The target is a cupin type-2 domain-containing protein, or possibly one domain of it.

Target sequence: MPALDPTAVPETRGSGYPEPFRSRMGDRLKRRLGEACGLTKFGVNLVTLGSGGQSALRHWHSLEDEFVYVLAGEVVLVSDAGEQTLGAGTCAGYPAGRRDAHHFVNRGTVPAVYLEIGNRIDGDNAFYPDDDLMWCDGGDGAYGAHKDGRRYSD

Starting antibody Fv, with heavy (H:) and light (L:) chains each numbered sequentially: VH: QVQLVQSGSEVKKPGASVKVSCKASGYTFTKYYMSWVRQAPGQGLEWMGWIEPVYGIIKYGNNLQGRVTVTTDTSTATAYMEVRSLTSDDTAVYYCARLVSGRDDSGLDVWGQGTLVTVSS VL: DVVMTQSPLSLPVTLGQPASISCRSSQSLVNSDGDTFLNWFQQRPGQSPRRLIYKASNRASGVPDRFSGSGSGTTFTLKISRVEAEDVGIYYCMQDKKTPLTFGQGTKVEIK

Predicted complex (target, then binder):
Amino acid sequence: MPALDPTAVPETRGSGYPEPFRSRMGDRLKRRLGEACGLTKFGVNLVTLGSGGQSALRHWHSLEDEFVYVLAGEVVLVSDAGEQTLGAGTCAGYPAGRRDAHHFVNRGTVPAVYLEIGNRIDGDNAFYPDDDLMWCDGGDGAYGAHKDGRRYSD
Amino acid sequence: QVQLVQSGSEVKKPGASVKVSCKASGYTFTKYYMSWVRQAPGQGLEWMGWIEPVYGIIKYGNNLQGRVTVTTDTSTATAYMEVRSLTSDDTAVYYCARLVSGRDDSGLDVWGQGTLVTVSS
Amino acid sequence: DVVMTQSPLSLPVTLGQPASISCRSSQSLVNSDGDTFLNWFQQRPGQSPRRLIYKASNRASGVPDRFSGSGSGTTFTLKISRVEAEDVGIYYCMQDKKTPLTFGQGTKVEIK
Repeated sequence: MPALDPTAVPETRGSGYPEPFRSRMGDRLKRRLGEACGLTKFGVNLVTLGSGGQSALRHWHSLEDEFVYVLAGEVVLVSDAGEQTLGAGTCAGYPAGRRDAHHFVNRGTVPAVYLEIGNRIDGDNAFYPDDDLMWCDGGDGAYGAHKDGRRYSD
Repeated sequence: QVQLVQSGSEVKKPGASVKVSCKASGYTFTKYYMSWVRQAPGQGLEWMGWIEPVYGIIKYGNNLQGRVTVTTDTSTATAYMEVRSLTSDDTAVYYCARLVSGRDDSGLDVWGQGTLVTVSS
Repeated sequence: DVVMTQSPLSLPVTLGQPASISCRSSQSLVNSDGDTFLNWFQQRPGQSPRRLIYKASNRASGVPDRFSGSGSGTTFTLKISRVEAEDVGIYYCMQDKKTPLTFGQGTKVEIK
């Protein structure tokens, strides 16, 4: 199997969230290492999270597991139980269906780097206890909506 | 004890290059960014850039971009800073400084002793 | 770039009396979590800088309690409650919210 230089995989900015949530992610860049290797059953991303950036809105998944390994810098894991500081060489995992909503925030000055891994399961959904966001099936794919059903504009 | 020990002073001619070393001890070198700061005689402090020692995440200051290269050697816990195409305006004391960042700490907490680089014809 | 402006640039002080140094930033140094990215350094004659204060008000380890930092948003102050002879030197503020990291011009503290 061919070795991959992660620095040769393009960084991508952006988010699948509608506004106003997309801009709240801040300085977040992903290298999609799993895709570069042709993986289809789970995602592997190398994430550079700049100062003040967030990994995602605080959330939990119905069907997908999530795993994060911190490689450089420091992030704060924010979960239902509170906050934990994670430095380089530490990790966290969240099994599918656990309603412990979580995300990572960089509260420092320097970029943090972490590896994020998650499986890809048809029918998975994400739930956001802090935000007026849910995902609905639009026939052509999922779209973001207010929790009362009103669709966000793209 | 956390220490940063820099290479000795240097005298250079205009157009030459200089490479300053910064040997770290007393902490896990790979867990922290390293910054470089310079101070021209009688002047204030100017941030030159930082490097993350494992993945090579680098940011440079605005005024020296293109002439400055920072590197590390994790096997010797040593950071390096090189300035190319020296002019007399590059005469300064060059410091390495460990950068701490996160929830409970911030800034340049440990400094090297400084390396005087004199550029004269 | 975030411009840091210190005042005064020269500060003659009397031993045993309080001293105060101001720093102003051209942009807010507060992030969305309420942390303030302002640092203070002391540089004694012939020495490397030494961190005194980080995140506007937190005293670094080993720094005497006569040093305190305060301020919010764009305006910051370093205070020395009772000046001692060893406090002579140049004091710098620095912001570490945005790259490039930027310093104030320095305040030279001298004993009268």

All structures and outcomes below come from computational prediction and assessment of the interface, not from measurement.

## H:G102M and L:D96I

What happens when H:G102M in CDR-H3 is combined with L:D96I in CDR-L3? The pair is predicted to destabilize the complex severely, and the starting design remains the reference.

H:Gly102 only grazes the target's Glu74, Arg107 and Gly108, while L:Asp96 rests against target Thr109 and hydrogen-bonds to it. Methionine may crowd the CDR loop, and isoleucine has no polar side chain to offer Thr109. The candidate cannot be placed reliably on the target, and either change could be responsible.

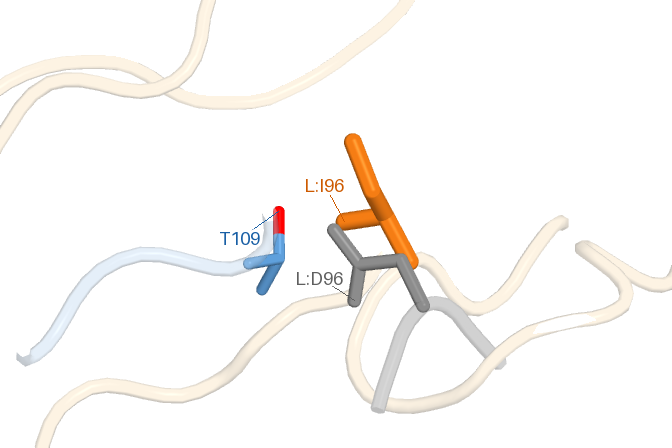
L:D96I near Thr109, with the old side chain in gray, the new one in orange and the target in blue. Throughout, dashed lines are the polar contacts of just the one model drawn; some don't hold up in repeat predictions, and the text doesn't count them.

## L:F37Y

How does the design respond to L:F37Y, which adds a hydroxyl in CDR-L1? Affinity is expected to fall.

The ring shifts from target Gly108 to Thr109. New contacts appear, including a hydrogen bond from L:Asn31 to the backbone of target Arg107. However, H:Ser101 loses its hydrogen bonds to the backbone of Thr109 and Val110, and H:Trp50 loses touch with Thr109. The hydroxyl seems to alter how this target loop sits between the two chains.

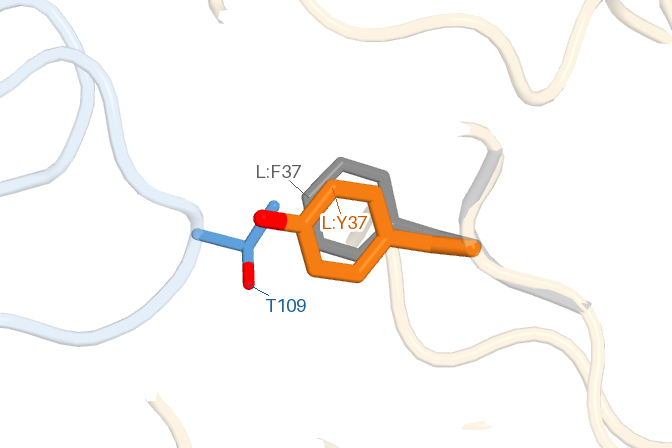
L:F37Y beside target Thr109, with the old binder laid onto the new pose.

## H:R103F

What does H:R103F do in CDR-H3? It is predicted to destabilize the complex greatly.

H:Arg103 forms a salt bridge with target Glu83, lies against Val76 and hydrogen-bonds through its backbone to Glu74. Phenylalanine would remove a possible repulsion from nearby target Arg107, but it cannot pair with Glu83. No dependable pose emerges, suggesting that a long, positive side chain suits these acidic strands despite the neighbouring like charge.

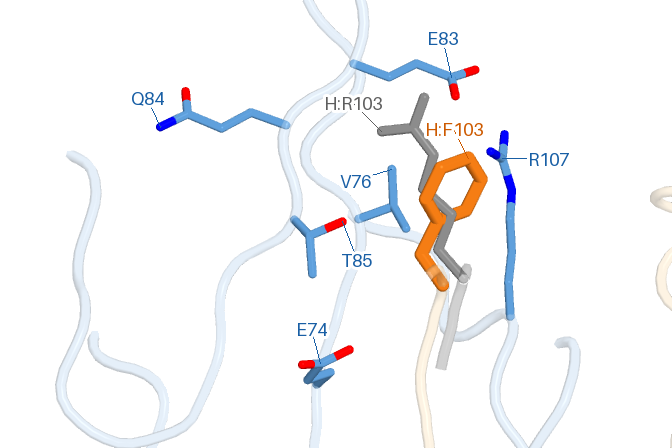
H:R103F with target Glu74, Val76, Glu83 and Arg107.

## H:S106N and L:L101F

What comes of pairing H:S106N in CDR-H3 with L:L101F in CDR-L3? Together they are expected to enhance affinity, and this candidate becomes the reference.

Both positions only brush target Thr109, before and after. Elsewhere, H:Arg103 is no longer close to the like charge of target Arg107, while H:Trp50 stops touching Thr109 and H:Ser101 no longer presses against Val110. Reduced repulsion may help, but the contacts offer no clear explanation, and this candidate cannot separate the two changes.

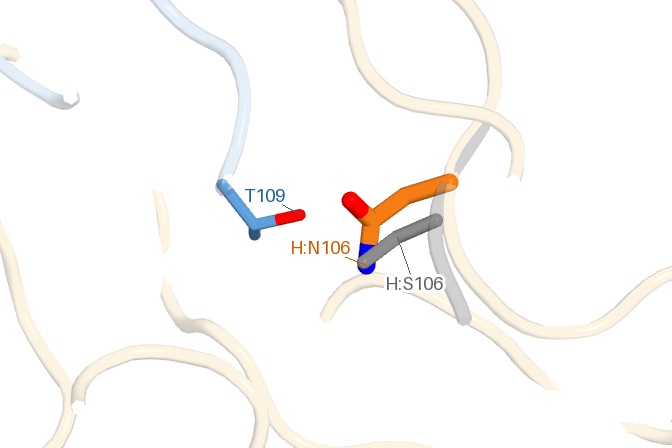
H:S106N next to target Thr109.

## L:D96R

What follows from reversing a charge in CDR-L3 with L:D96R? A steep drop in affinity is expected.

In the reference, L:Asp96 sits against target Thr109. Arginine is much longer and oppositely charged, and the prediction finds no convincing placement for the candidate. A short, polar side chain probably fits best here. Because this change stands alone, it shows that the position is sensitive in its own right.

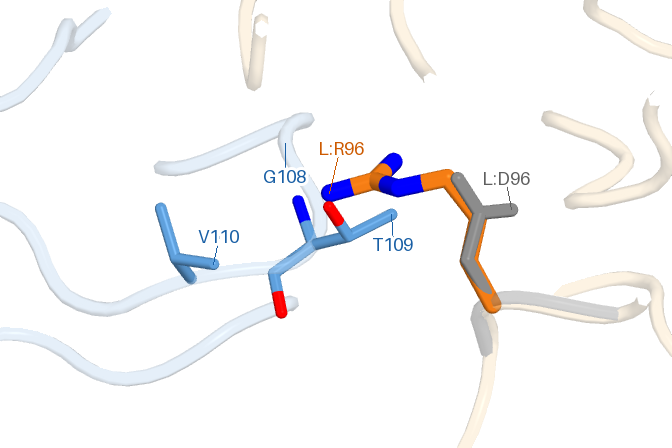
L:D96R near target Gly108, Thr109 and Val110, with the variant laid onto the earlier design's pose.

## H:W50L

How does H:W50L affect the CDR-H2 side of the interface? It is predicted to destabilize the complex sharply.

The broad ring of H:Trp50 covers target Val110 and Pro111, a nonpolar stretch of loop. With leucine, the binding arrangement becomes uncertain. Leucine is also hydrophobic, so the likely need is for tryptophan's size and flat face, which pairs well with a proline ring.

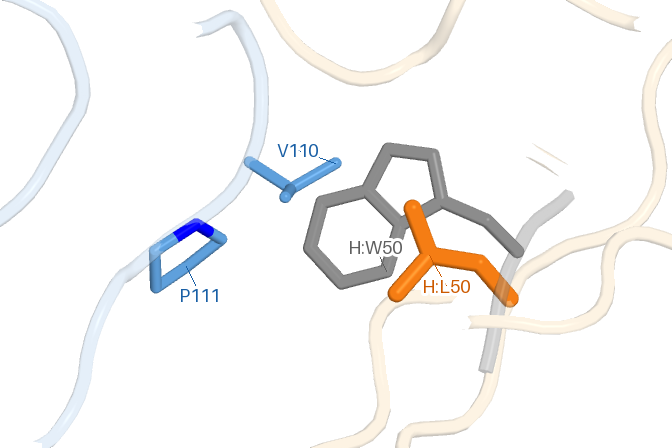
H:W50L beside target Val110 and Pro111.

## H:Y33L

And what of H:Y33L, in CDR-H1? This change is expected to reduce affinity by a wide margin.

H:Tyr33 meets the same Val110 and Pro111 of the target, and also hydrogen-bonds to the Pro111 backbone. Leucine lacks both the ring and the hydroxyl, and no trustworthy pose is found. The site appears to favor a side chain that covers the nonpolar surface while reaching far enough to bond with the backbone.

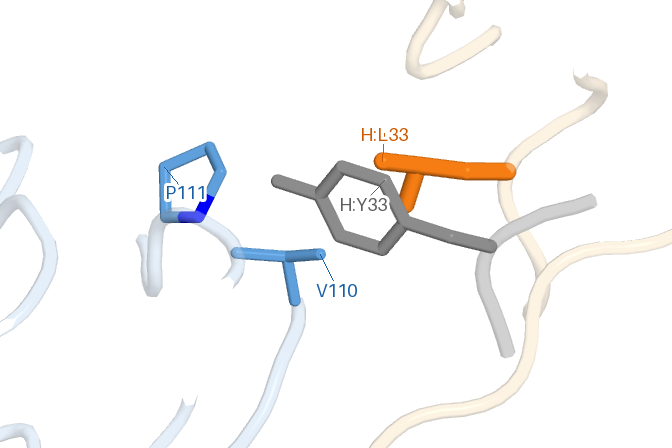
H:Y33L beside target Val110 and Pro111.

## L:F37W

What is the effect of a larger CDR-L1 ring, L:F37W? The prediction is a less stable complex.

L:Phe37 touches target Thr109 in the current reference, whereas tryptophan spreads across Arg107, Gly108 and Thr109. H:Tyr55 also reaches target Leu46. Meanwhile, H:Ser101 trades its hydrogen bond to the Val110 backbone for one to Thr109. Tyrosine at this position also costs that Val110 bond, so extra bulk may disturb the loop's fit by more than the added contact repays.

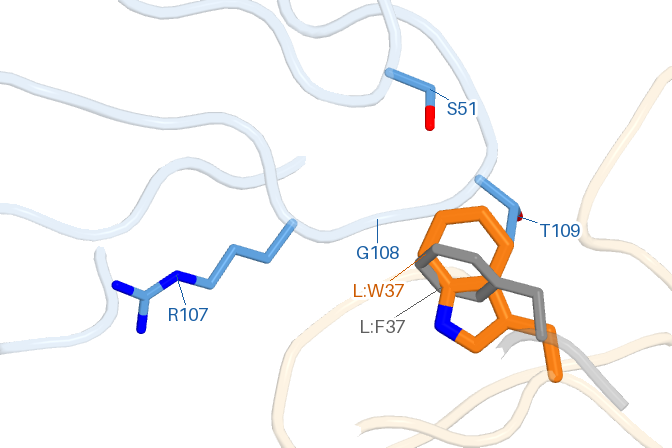
L:F37W with target Ser51, Arg107, Gly108 and Thr109.

## H:E52Q and L:S32L

How do H:E52Q in CDR-H2 and L:S32L in CDR-L1 fare together? They are expected to reduce affinity.

H:Gln52 lies against target Ala72 just as the glutamate does, and neither L:Ser32 nor its leucine replacement makes steady contact with the target. H:Ser101 again exchanges its Val110 backbone bond for one to Thr109. The local contacts do not explain the result, so the effect may be indirect and could come from either change.

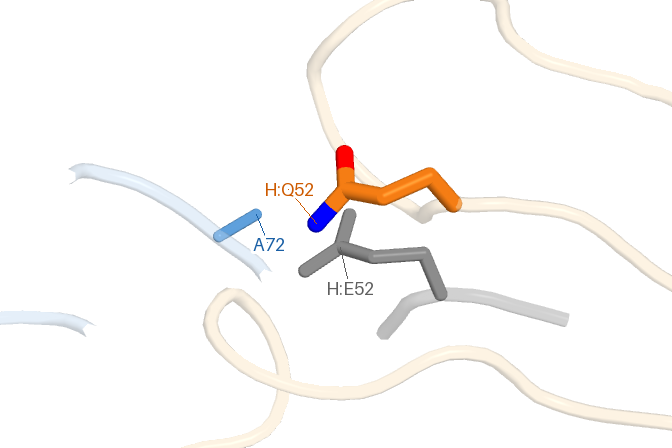
H:E52Q next to target Ala72.

## H:Y33H and H:Y55R

What if two tyrosines are replaced, by H:Y33H in CDR-H1 and H:Y55R in CDR-H2? The complex is predicted to be strongly destabilized.

Histidine keeps a ring but is shorter and more polar, and may not reproduce the hold of H:Tyr33 on target Val110 and Pro111. Arginine brings a charge to the nonpolar Leu71 and Ala72 that H:Tyr55 covers. Both are plausible mismatches, but without a reliable pose their effects cannot be told apart.

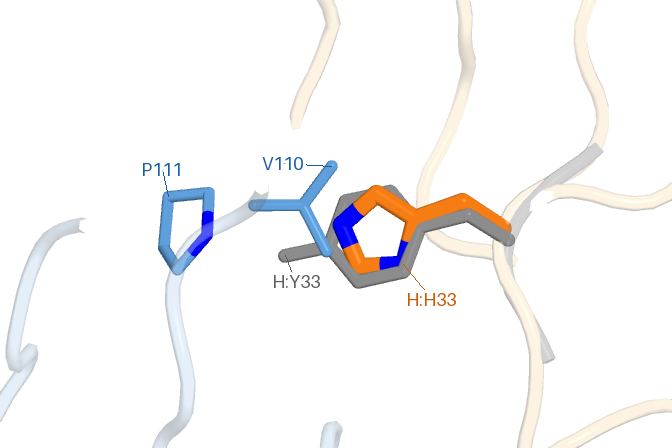
H:Y33H near target Val110 and Pro111, with the variant laid onto the earlier design's pose.

## L:F37W and L:D96G

What happens when L:F37W is joined by L:D96G? Expected affinity falls dramatically.

Both original residues touch target Thr109, and the candidate has no well-defined position on the target. Tryptophan alone carries a smaller penalty and still yields a pose, so the further loss points to removing the L:Asp96 side chain, at least in this combination. Glycine probably leaves Thr109 unsupported and may loosen CDR-L3.

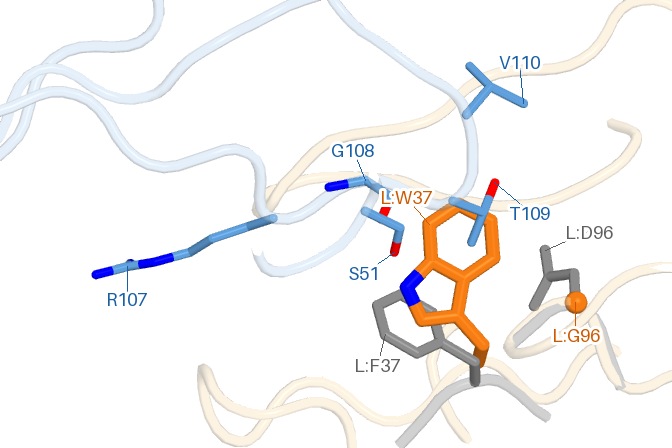
L:F37W and L:D96G around target Arg107 to Val110, with the variant laid onto the earlier design's pose.

## H:E52G and L:F37R

Where does combining H:E52G with L:F37R lead? A large destabilization of the complex is predicted.

Glycine removes the side chain that meets target Ala72. Arginine replaces the ring against Thr109 with a flexible, positive group near the target's own Arg107. Lost packing and charge repulsion could each contribute, but the pose is too uncertain to say.

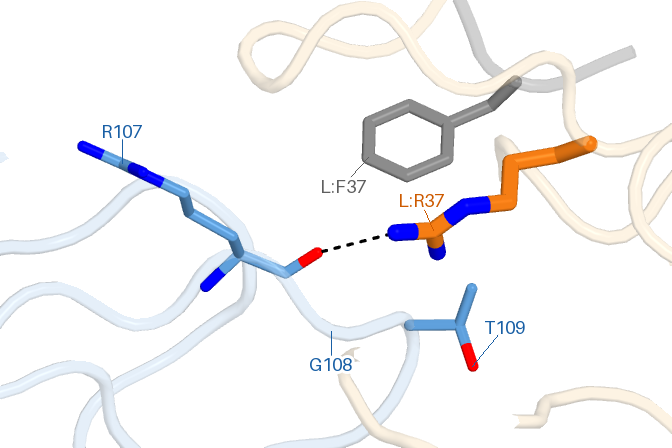
L:F37R near target Arg107, Gly108 and Thr109.

## L:D33E

What does lengthening an acidic CDR-L1 side chain with L:D33E do? It is predicted to stabilize the complex, and the candidate takes over as the reference.

L:Asp33 forms a salt bridge with target Arg107. Glutamate gives this up, settling against Gly52 and Val105 and hydrogen-bonding to Gln54. H:Asn106 now touches Thr109 and bonds to its backbone, and H:Arg103 lies along Arg107, though H:Ile57 leaves Pro111. The extra carbon apparently brings a second target loop within reach, while L:Asp35 supplies a salt bridge to Arg107.

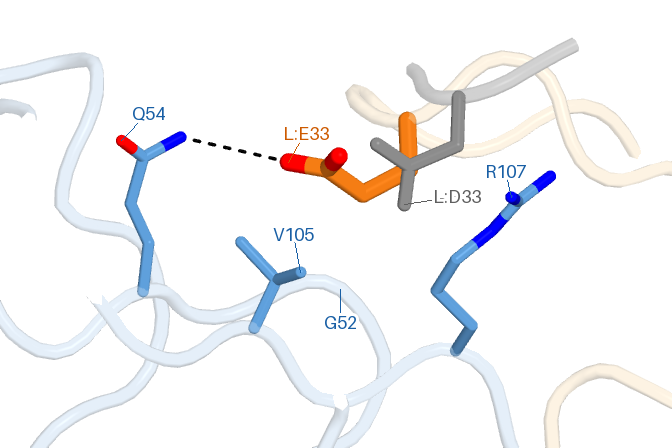
L:D33E with target Gly52, Gln54, Val105 and Arg107.

## L:D35N

What results from neutralizing a neighbouring CDR-L1 acid with L:D35N? The change is expected to reduce affinity.

Asparagine loses the aspartate's salt bridge to target Arg107 and makes no steady contact. L:Glu33 pairs with Arg107 instead, abandoning its bond to Gln54. The bonds from L:Ser32 to the Gly52 backbone and from H:Asn106 to the Thr109 backbone also disappear. This suggests a division of labour, in which L:Asp35 attends to Arg107 and frees L:Glu33 to bind elsewhere.

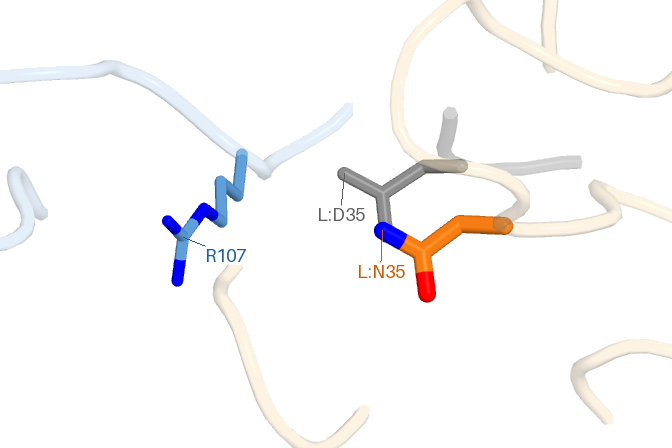
L:D35N beside target Arg107.

## H:N106S

How does restoring the original CDR-H3 serine with H:N106S turn out? It is predicted to destabilize the complex.

H:Asn106 lies against target Gly108 and Thr109 and bonds to the Thr109 backbone, whereas the shorter serine hardly reaches the loop. H:Ser101 loses its Val110 backbone bond, and H:Arg103 loses packing against Thr85 and Arg107 while sitting near the latter's like charge. Asparagine therefore contributes in this background, probably through its longer polar reach. The role of L:Phe101 remains untested on its own.

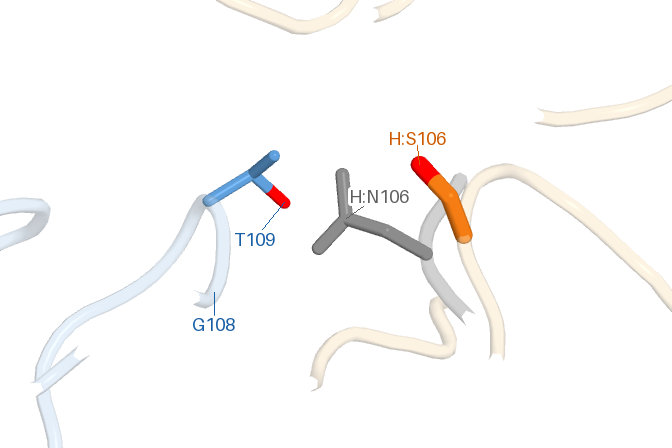
H:N106S beside target Gly108 and Thr109.

## H:Y55I

What does exchanging a CDR-H2 ring for a branched side chain, H:Y55I, bring? Affinity is expected to rise, making this candidate the reference.

H:Tyr55 touches target Leu71 and Ala72. Isoleucine keeps Leu71 and trades Ala72 for Val113, with no other notable shifts. A compact hydrophobic group seems to fit well between these two aliphatic strand residues.

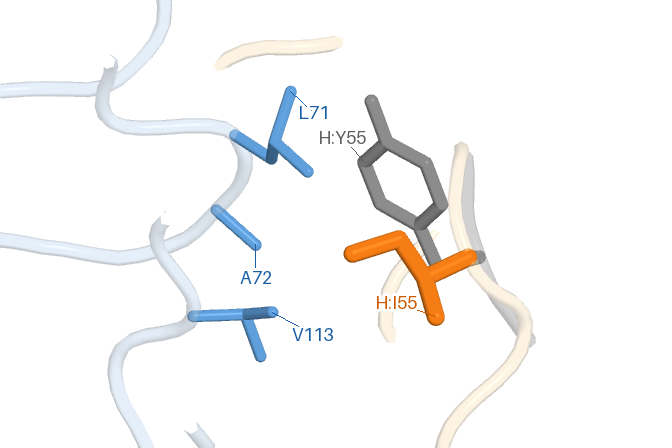
H:Y55I with target Leu71, Ala72 and Val113.

## The design and its target

Which design comes out best overall? It is the one carrying H:Y55I, H:S106N, L:D33E and L:L101F, which has a confidently modelled interface and far higher predicted affinity than the start.

Final sequence: VH: QVQLVQSGSEVKKPGASVKVSCKASGYTFTKYYMSWVRQAPGQGLEWMGWIEPVIGIIKYGNNLQGRVTVTTDTSTATAYMEVRSLTSDDTAVYYCARLVSGRDDNGLDVWGQGTLVTVSS VL: DVVMTQSPLSLPVTLGQPASISCRSSQSLVNSEGDTFLNWFQQRPGQSPRRLIYKASNRASGVPDRFSGSGSGTTFTLKISRVEAEDVGIYYCMQDKKTPFTFGQGTKVEIK

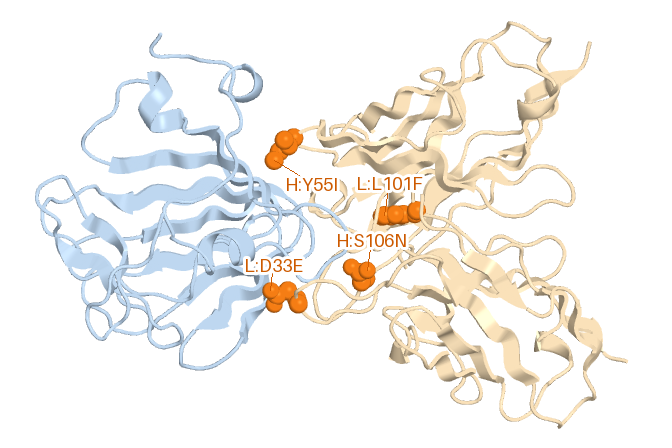
The whole final complex, with the target in pale blue, the binder in pale orange and the side chains that differ from the start as orange spheres.

So what does this target want from a binder? The predictions favor a close fit around its loop from Arg107 to Pro111. H:Tyr33 and H:Trp50 provide aromatic cover for Val110 and Pro111, helped by H:Leu99 at Val110. Small polar side chains, H:Ser101 and H:Asn106, bond to the loop's backbone, while L:Asp96 and L:Phe37 flank Thr109.

Around that loop, the predictions favor positive H:Arg103 facing target Glu83, acidic L:Asp35 beside Arg107, the longer acid L:Glu33 reaching Gln54, and aliphatic H:Ile55 against Leu71 and Val113.

They argue against replacing H:Tyr33 or H:Trp50 with leucine, enlarging L:Phe37, shortening H:Asn106, reversing the charge of L:Asp96, or removing the charge of H:Arg103 or L:Asp35. Added contacts are not enough in the models, especially when H:Ser101 loses its hold on the Val110 backbone.